Q: How does a small protein grip a surface where charged arginines and lysines lie among prolines, a methionine and a tyrosine? That is the problem at this site on glutaredoxin from Sanguibacter gelidistatuariae.

The target is: MVGTSAQTNRGDHVTTPTAPALTVTVVTANACHHCHDAIDVLMKNALSYQIDVREVPSSCAEGRELIATHRPPMSPLVLINGEYFSSGRLPRKKLRDYLNAHATPVVVDSDLTPQAARHHG

The starting 77-residue minibinder is: SPETERFRYIVDEILNKMEDKGINVDDELDELYEALIRDPKDKKLGRKFKEQLKKDSKKEIKYFKKEYEEFMRLMNQ

Co-folded model of the target and the binder:
């Protein structure tokens, strides 16, 4: 008699934390030295923190609205969850402190439990 | 104003030159940068930025001092 192999692969709909990722909006412009730098820094931090980086050209409707609202003196304008964060060069310490305080760390499921041949060989 | 935009560009170029040389821009300089680009005519911020820049890079301080004095002269015309 073979034991029933029950595979419960249902997602339990458990209340999960709402908004586990911070949305970082980078409003870019042409010939923007710090735009590439900001993206590079943010993408590196995305390896450790749950952040969702989106680029918005200053020439599109959303970008124009954001520029009009926040009036950044230089590009890029960086917003986190819709709130002003920085303009021009992205400040590394300010970002690090903010992510440490507000971002959910990326949880890598590195469950490397060996596939034991627990089935008897 | 074109003078203000040119000055912001010069401050940005200074930070770029520091990065090209592998000199880290510390948090204090980053904070002063952000304040200065918002209010370039503020003499107190200009002096604070200059003082912090001197700690971080002697070569860039000479360049900043020259350009900052010219900027302030133009703003006082």

A: It has to cover nonpolar surface while offering partners to the polar groups it takes out of water. All structures and binding outcomes here are computed predictions, not assay measurements.

Q: What does Y33D do in the binder's second helix?

A: It scores below the starting design. Tyr33 lies against the target's Arg89 and hydrogen-bonds to its backbone. Aspartate probably lacks the reach and surface to do both, though the mutant has no reliable pose to show this.

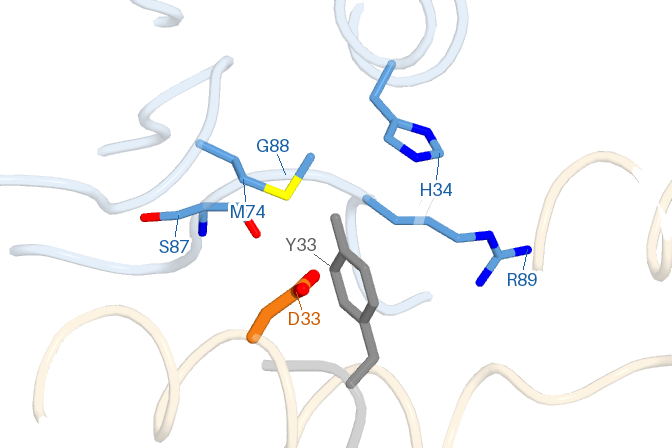
Y33D, with the old side chain gray, the new one orange and target residues, including Ser87 and Arg89, blue. Here and below, any dashes link polar atoms that lie close in one sampled model; only those that persist from model to model count as bonds in the text.

Q: And V25W in a loop, with D27W and R38I in helix 2?

A: This mutant also scores below the start. Originally Val25 touches target Arg89, Asp27 grazes target Lys93, and Arg38 meets target Pro73 and hydrogen-bonds to Tyr84. The replacements cannot be placed with confidence, and none can be blamed alone.

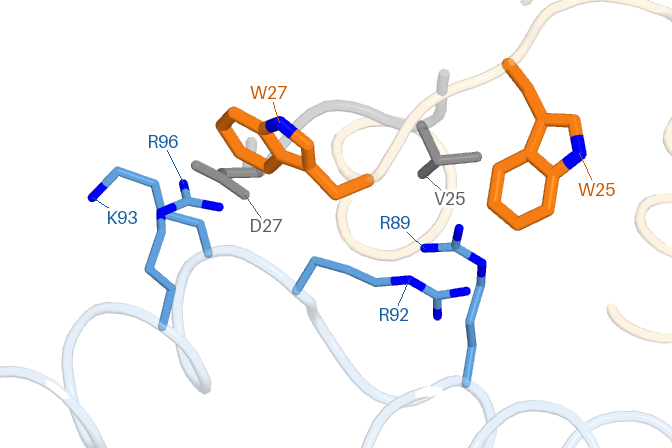
D27W and V25W, with target Arg89, Arg92 and Lys93.

Q: What about D12E in helix 1, with E34R and R38K?

A: Together they score below the start. The old residues all make hydrogen bonds, Asp12 to target His34, and Glu34 and Arg38 to target Tyr84. Disturbing these may be the cost, but the new pose is uncertain.

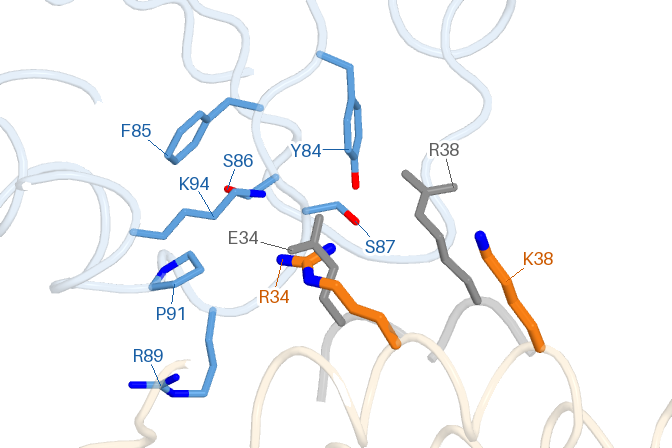
E34R and R38K, with target Tyr84, Ser86 and Lys94.

Q: How do E19Q, D30S and R38Y fare?

A: They score about level with the start, which stays the running best. Glu19 and Asp30 give up salt bridges to target Arg89, though Ser30 hydrogen-bonds to it. Tyr38 still touches target Pro73 but makes no bond to Tyr84. A new salt bridge from binder Glu34 to target Lys94 may help compensate.

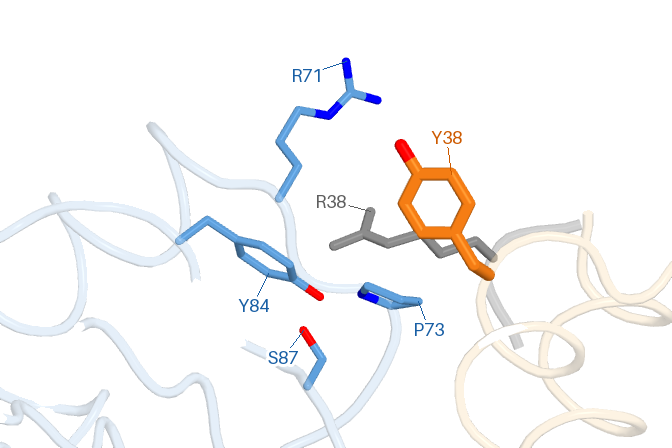
R38Y, with target Pro73 and Tyr84.

Q: What happens with I37W in helix 2?

A: The mutant scores below the running best. Ile37 rests on target Pro73 and Met74, a natural nonpolar match. Tryptophan may be too bulky there, but no dependable pose confirms that.

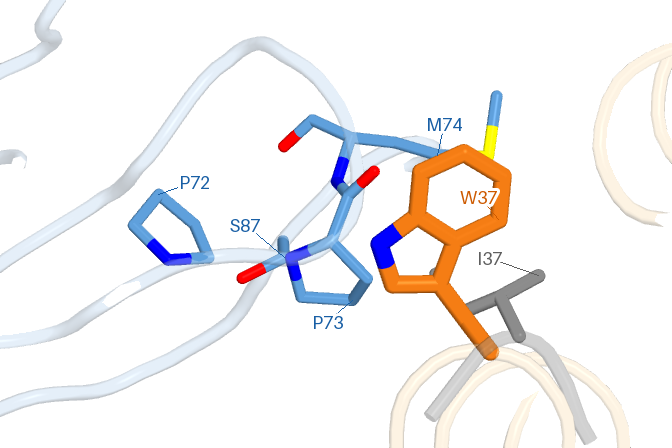
I37W, with target Pro73 and Met74.

Q: And T4I with D12A, both in helix 1?

A: The pair scores far above the start and is carried forward. Position 4 has no lasting target contact either way. Asp12 hydrogen-bonds to target His34 and touches Met74, whereas Ala12 only brushes them. Further along, binder Glu13 and Asn16 gain hydrogen bonds to target His34 and Asp37 respectively, and binder Asp20 forms a salt bridge with target Arg92. A small, neutral residue may let the helix settle differently, although neither mutation is tested alone.

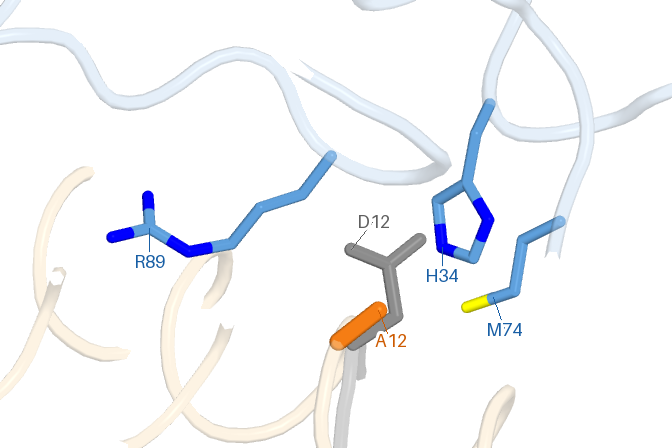
D12A, with target His34, Met74 and Arg89.

Q: What do A12V and L15K do on that helix?

A: They score far below the running best, with no trustworthy pose. Leu15 lies against target Arg89, so lysine could bring like charges together, while branched valine could crowd alanine's spot.

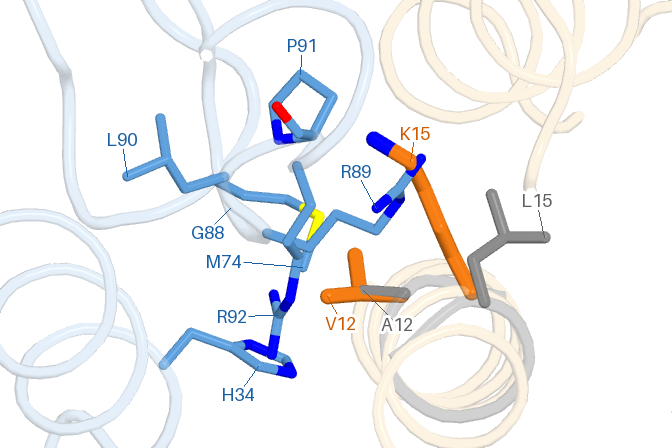
A12V and L15K, with target His34, Met74 and Arg89.

Q: How about D26H in the loop, with Y33E?

A: That scores far below the running best. Asp26 only skims target Lys93, while Tyr33 now hydrogen-bonds to the backbone of target Ser87 and Arg89. The mutant's placement is unresolved, but Y33D makes losing the tyrosine the likelier cause.

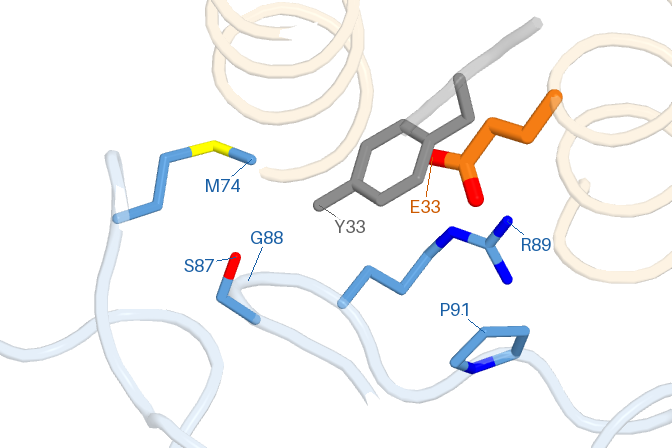
Y33E, with target Ser87, Gly88 and Arg89.

Q: And D27W by itself?

A: Alone, it scores far below the running best. Asp27 now forms a salt bridge with target Lys93, which tryptophan hardly reaches. That attraction seems to outweigh any repulsion from the target's nearby Asp97.

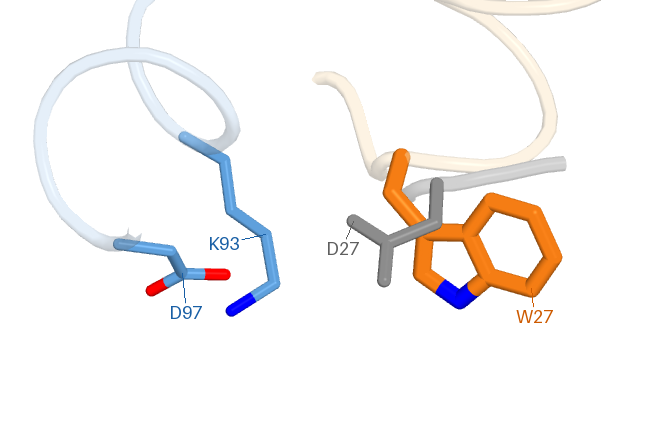
D27W, with target Lys93 and Asp97.

Q: What comes of E3A, D30N and K43E, one in each helix?

A: This mutant scores above the running best and replaces it. Positions 3 and 43 make no steady contact. Asn30 trades aspartate's salt bridge with target Arg89 for a hydrogen bond and settles against target Pro91. Binder Glu19 loses a salt bridge to target Arg92, and binder Tyr33 its bond to the Arg89 backbone. A neutral amide may sit better beside proline, but the gain belongs to the trio.

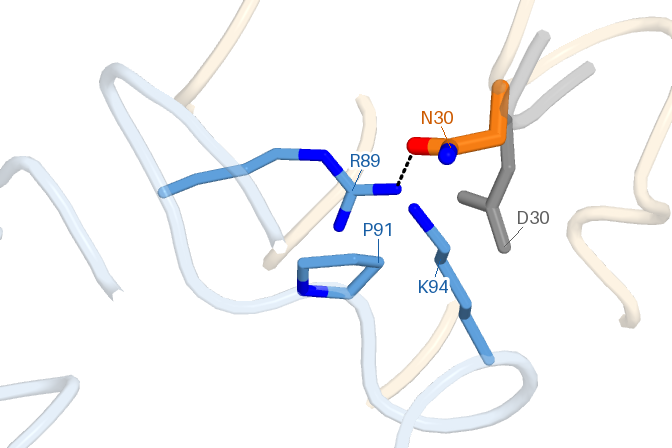
D30N, with target Arg89, Pro91 and Lys94.

Q: What does Y33H do?

A: It scores far below the running best. The histidine still leans on target Arg89 but lacks tyrosine's hydrogen bond to the target's Ser87 backbone. Binder Glu19 also loses its backbone bonds to target Arg92 and Lys93, while regaining the Arg92 salt bridge. A ring alone seems insufficient without tyrosine's reach and hydroxyl.

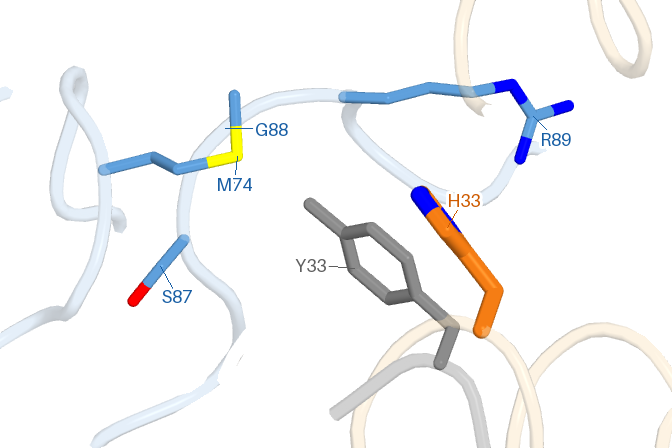
Y33H, with target Ser87 and Arg89.

Q: And R8T in helix 1, with N30E and E34M?

A: The combination scores far below the running best. Thr8 keeps target Met74 but loses arginine's hold on Pro73, and Met34 gives up hydrogen bonds to target Tyr84 and Ser87. Helix 1 also loses bonds to target His34 and Asp37. Glu30 gains backbone bonds to target Arg92, Lys93 and Lys94, apparently too little in return.

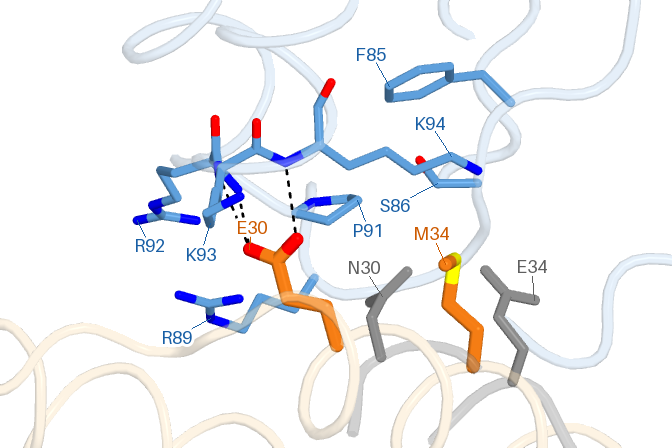
N30E and E34M, with target Ser86, Pro91 and Lys94.

Q: How does N16S fare in helix 1?

A: It scores about the same as the running best and is not kept. Asn16 hydrogen-bonds to target Asp37, Arg89 and Arg92, while serine makes only glancing contacts. Binder Ala12 gains packing against target His34 and Met74, which may offset the loss.

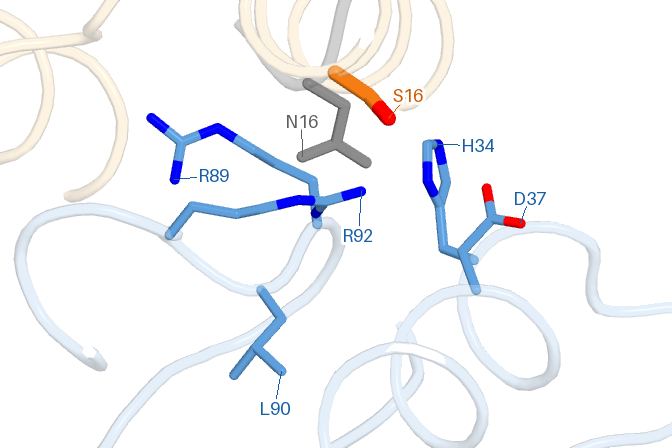
N16S, with target Asp37, Arg89 and Arg92.

Q: What about Y9Q and L15Y on the same helix?

A: These score far below the running best and yield no convincing pose. Tyr9 covers the target's His33 and His34, and Leu15 meets target Arg89. Removing one ring or squeezing in the other could be responsible.

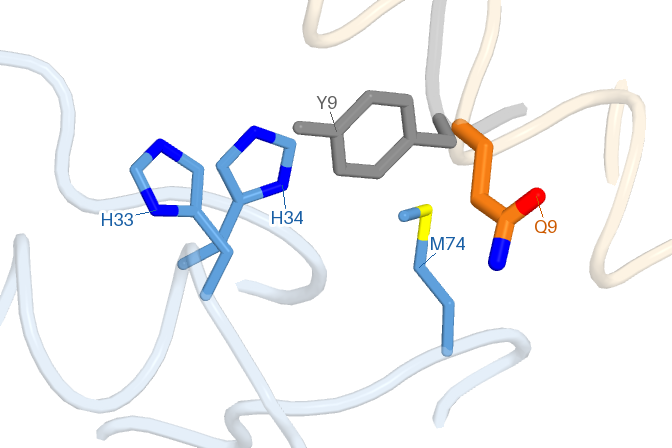
Y9Q, with target His33, His34 and Met74.

Q: And R8V with A12F?

A: The mutant scores below the running best. Val8 touches target Met74 but loses the bond to Pro73's backbone. Phe12 reaches target His34, Asp37 and Arg89, yet binder Tyr9 and Glu13 lose their contacts with that histidine. The large ring may displace its neighbours, though its effect is not isolated.

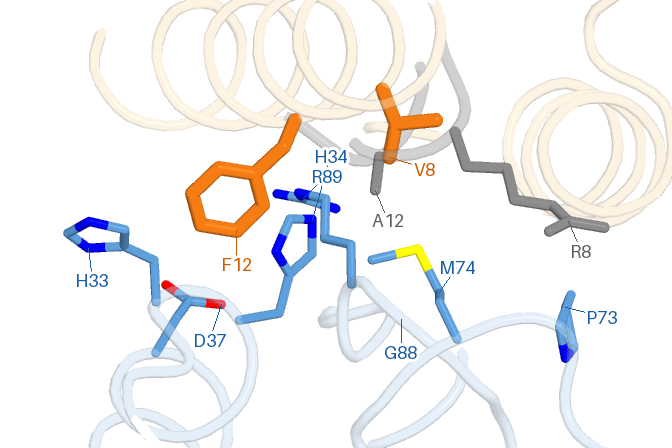
A12F and R8V, with target His34, Pro73 and Met74.

Q: What does D56K do in helix 3?

A: It scores above the running best and is carried forward. Neither side chain makes a persistent target contact, so the contacts do not explain the gain.

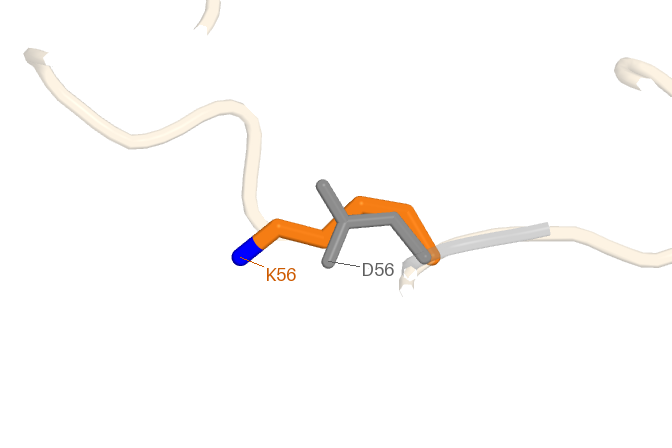
D56K, with no target residue close enough to draw.

Q: How about L15N?

A: This scores far below the running best, and its pose is unreliable. Leu15 probably suits the hydrocarbon stretch of target Arg89, which short, polar asparagine would cover poorly. The lysine and tyrosine mutants also fit a preference for an aliphatic residue here.

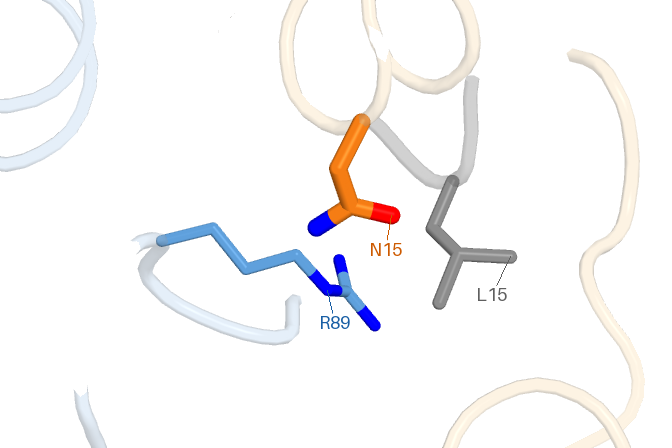
L15N, with target Arg89.

Q: And E13L, L15Q and E34I?

A: They score far below the running best, without a credible pose. Nonpolar side chains cannot make Glu13's hydrogen bond to target His34 or Glu34's to target Tyr84, and the leucine against target Arg89 is gone too. Any of these could contribute.

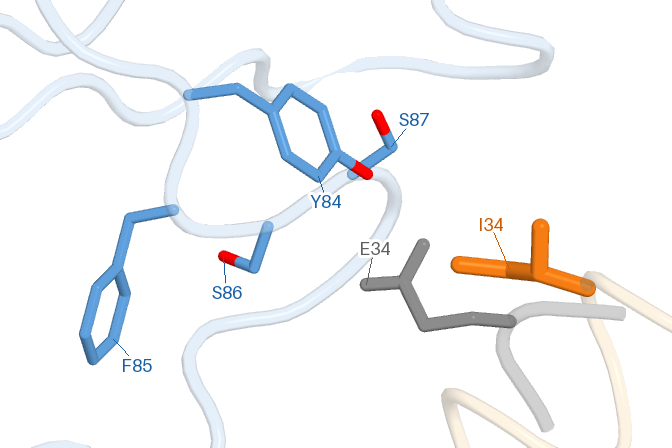
E34I, with target Tyr84, Ser86 and Ser87.

Q: Which design is best overall?

A: The one carrying E3A, T4I, D12A, D30N, K43E and D56K. It scores far above the start, with a confidently predicted interface.

Its sequence is: SPAIERFRYIVAEILNKMEDKGINVDDELNELYEALIRDPKDEKLGRKFKEQLKKKSKKEIKYFKKEYEEFMRLMNQ

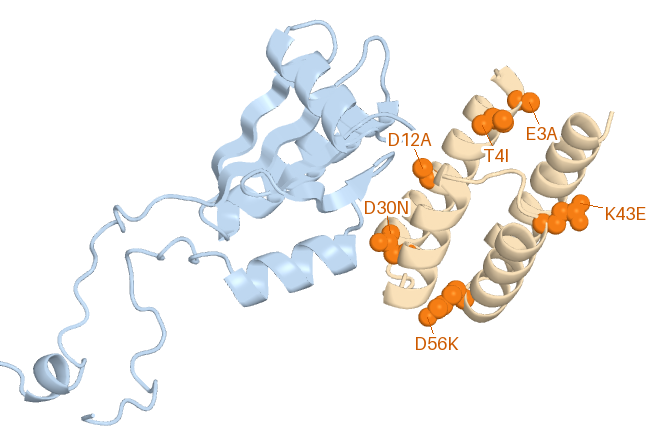
The final complex, with the target pale blue, the binder pale orange and side chains that differ from the start as orange spheres.

Q: What does this target want from a binder?

A: The predictions favor two helices gathered around the target's Arg89, with binder Leu15 and Tyr33 packing against it and Glu19 and Asn30 supplying polar partners. Single mutations give the clearest support for aliphatic Leu15, Tyr33 reaching the target backbone, acidic Asp27 facing target Lys93, and isoleucine rather than tryptophan at 37, beside target Pro73.

Combined mutations suggest, less firmly, that the binder does best with a small Ala12, Arg8 at target Pro73, Tyr9 and Glu13 at the target's histidines, and Glu34 at target Tyr84. Binder position 16 tolerates serine despite asparagine's hydrogen bonds. The predictions disfavor polar residues at 15, shorter substitutes for Tyr33, and added bulk at 27, 37 and probably 12.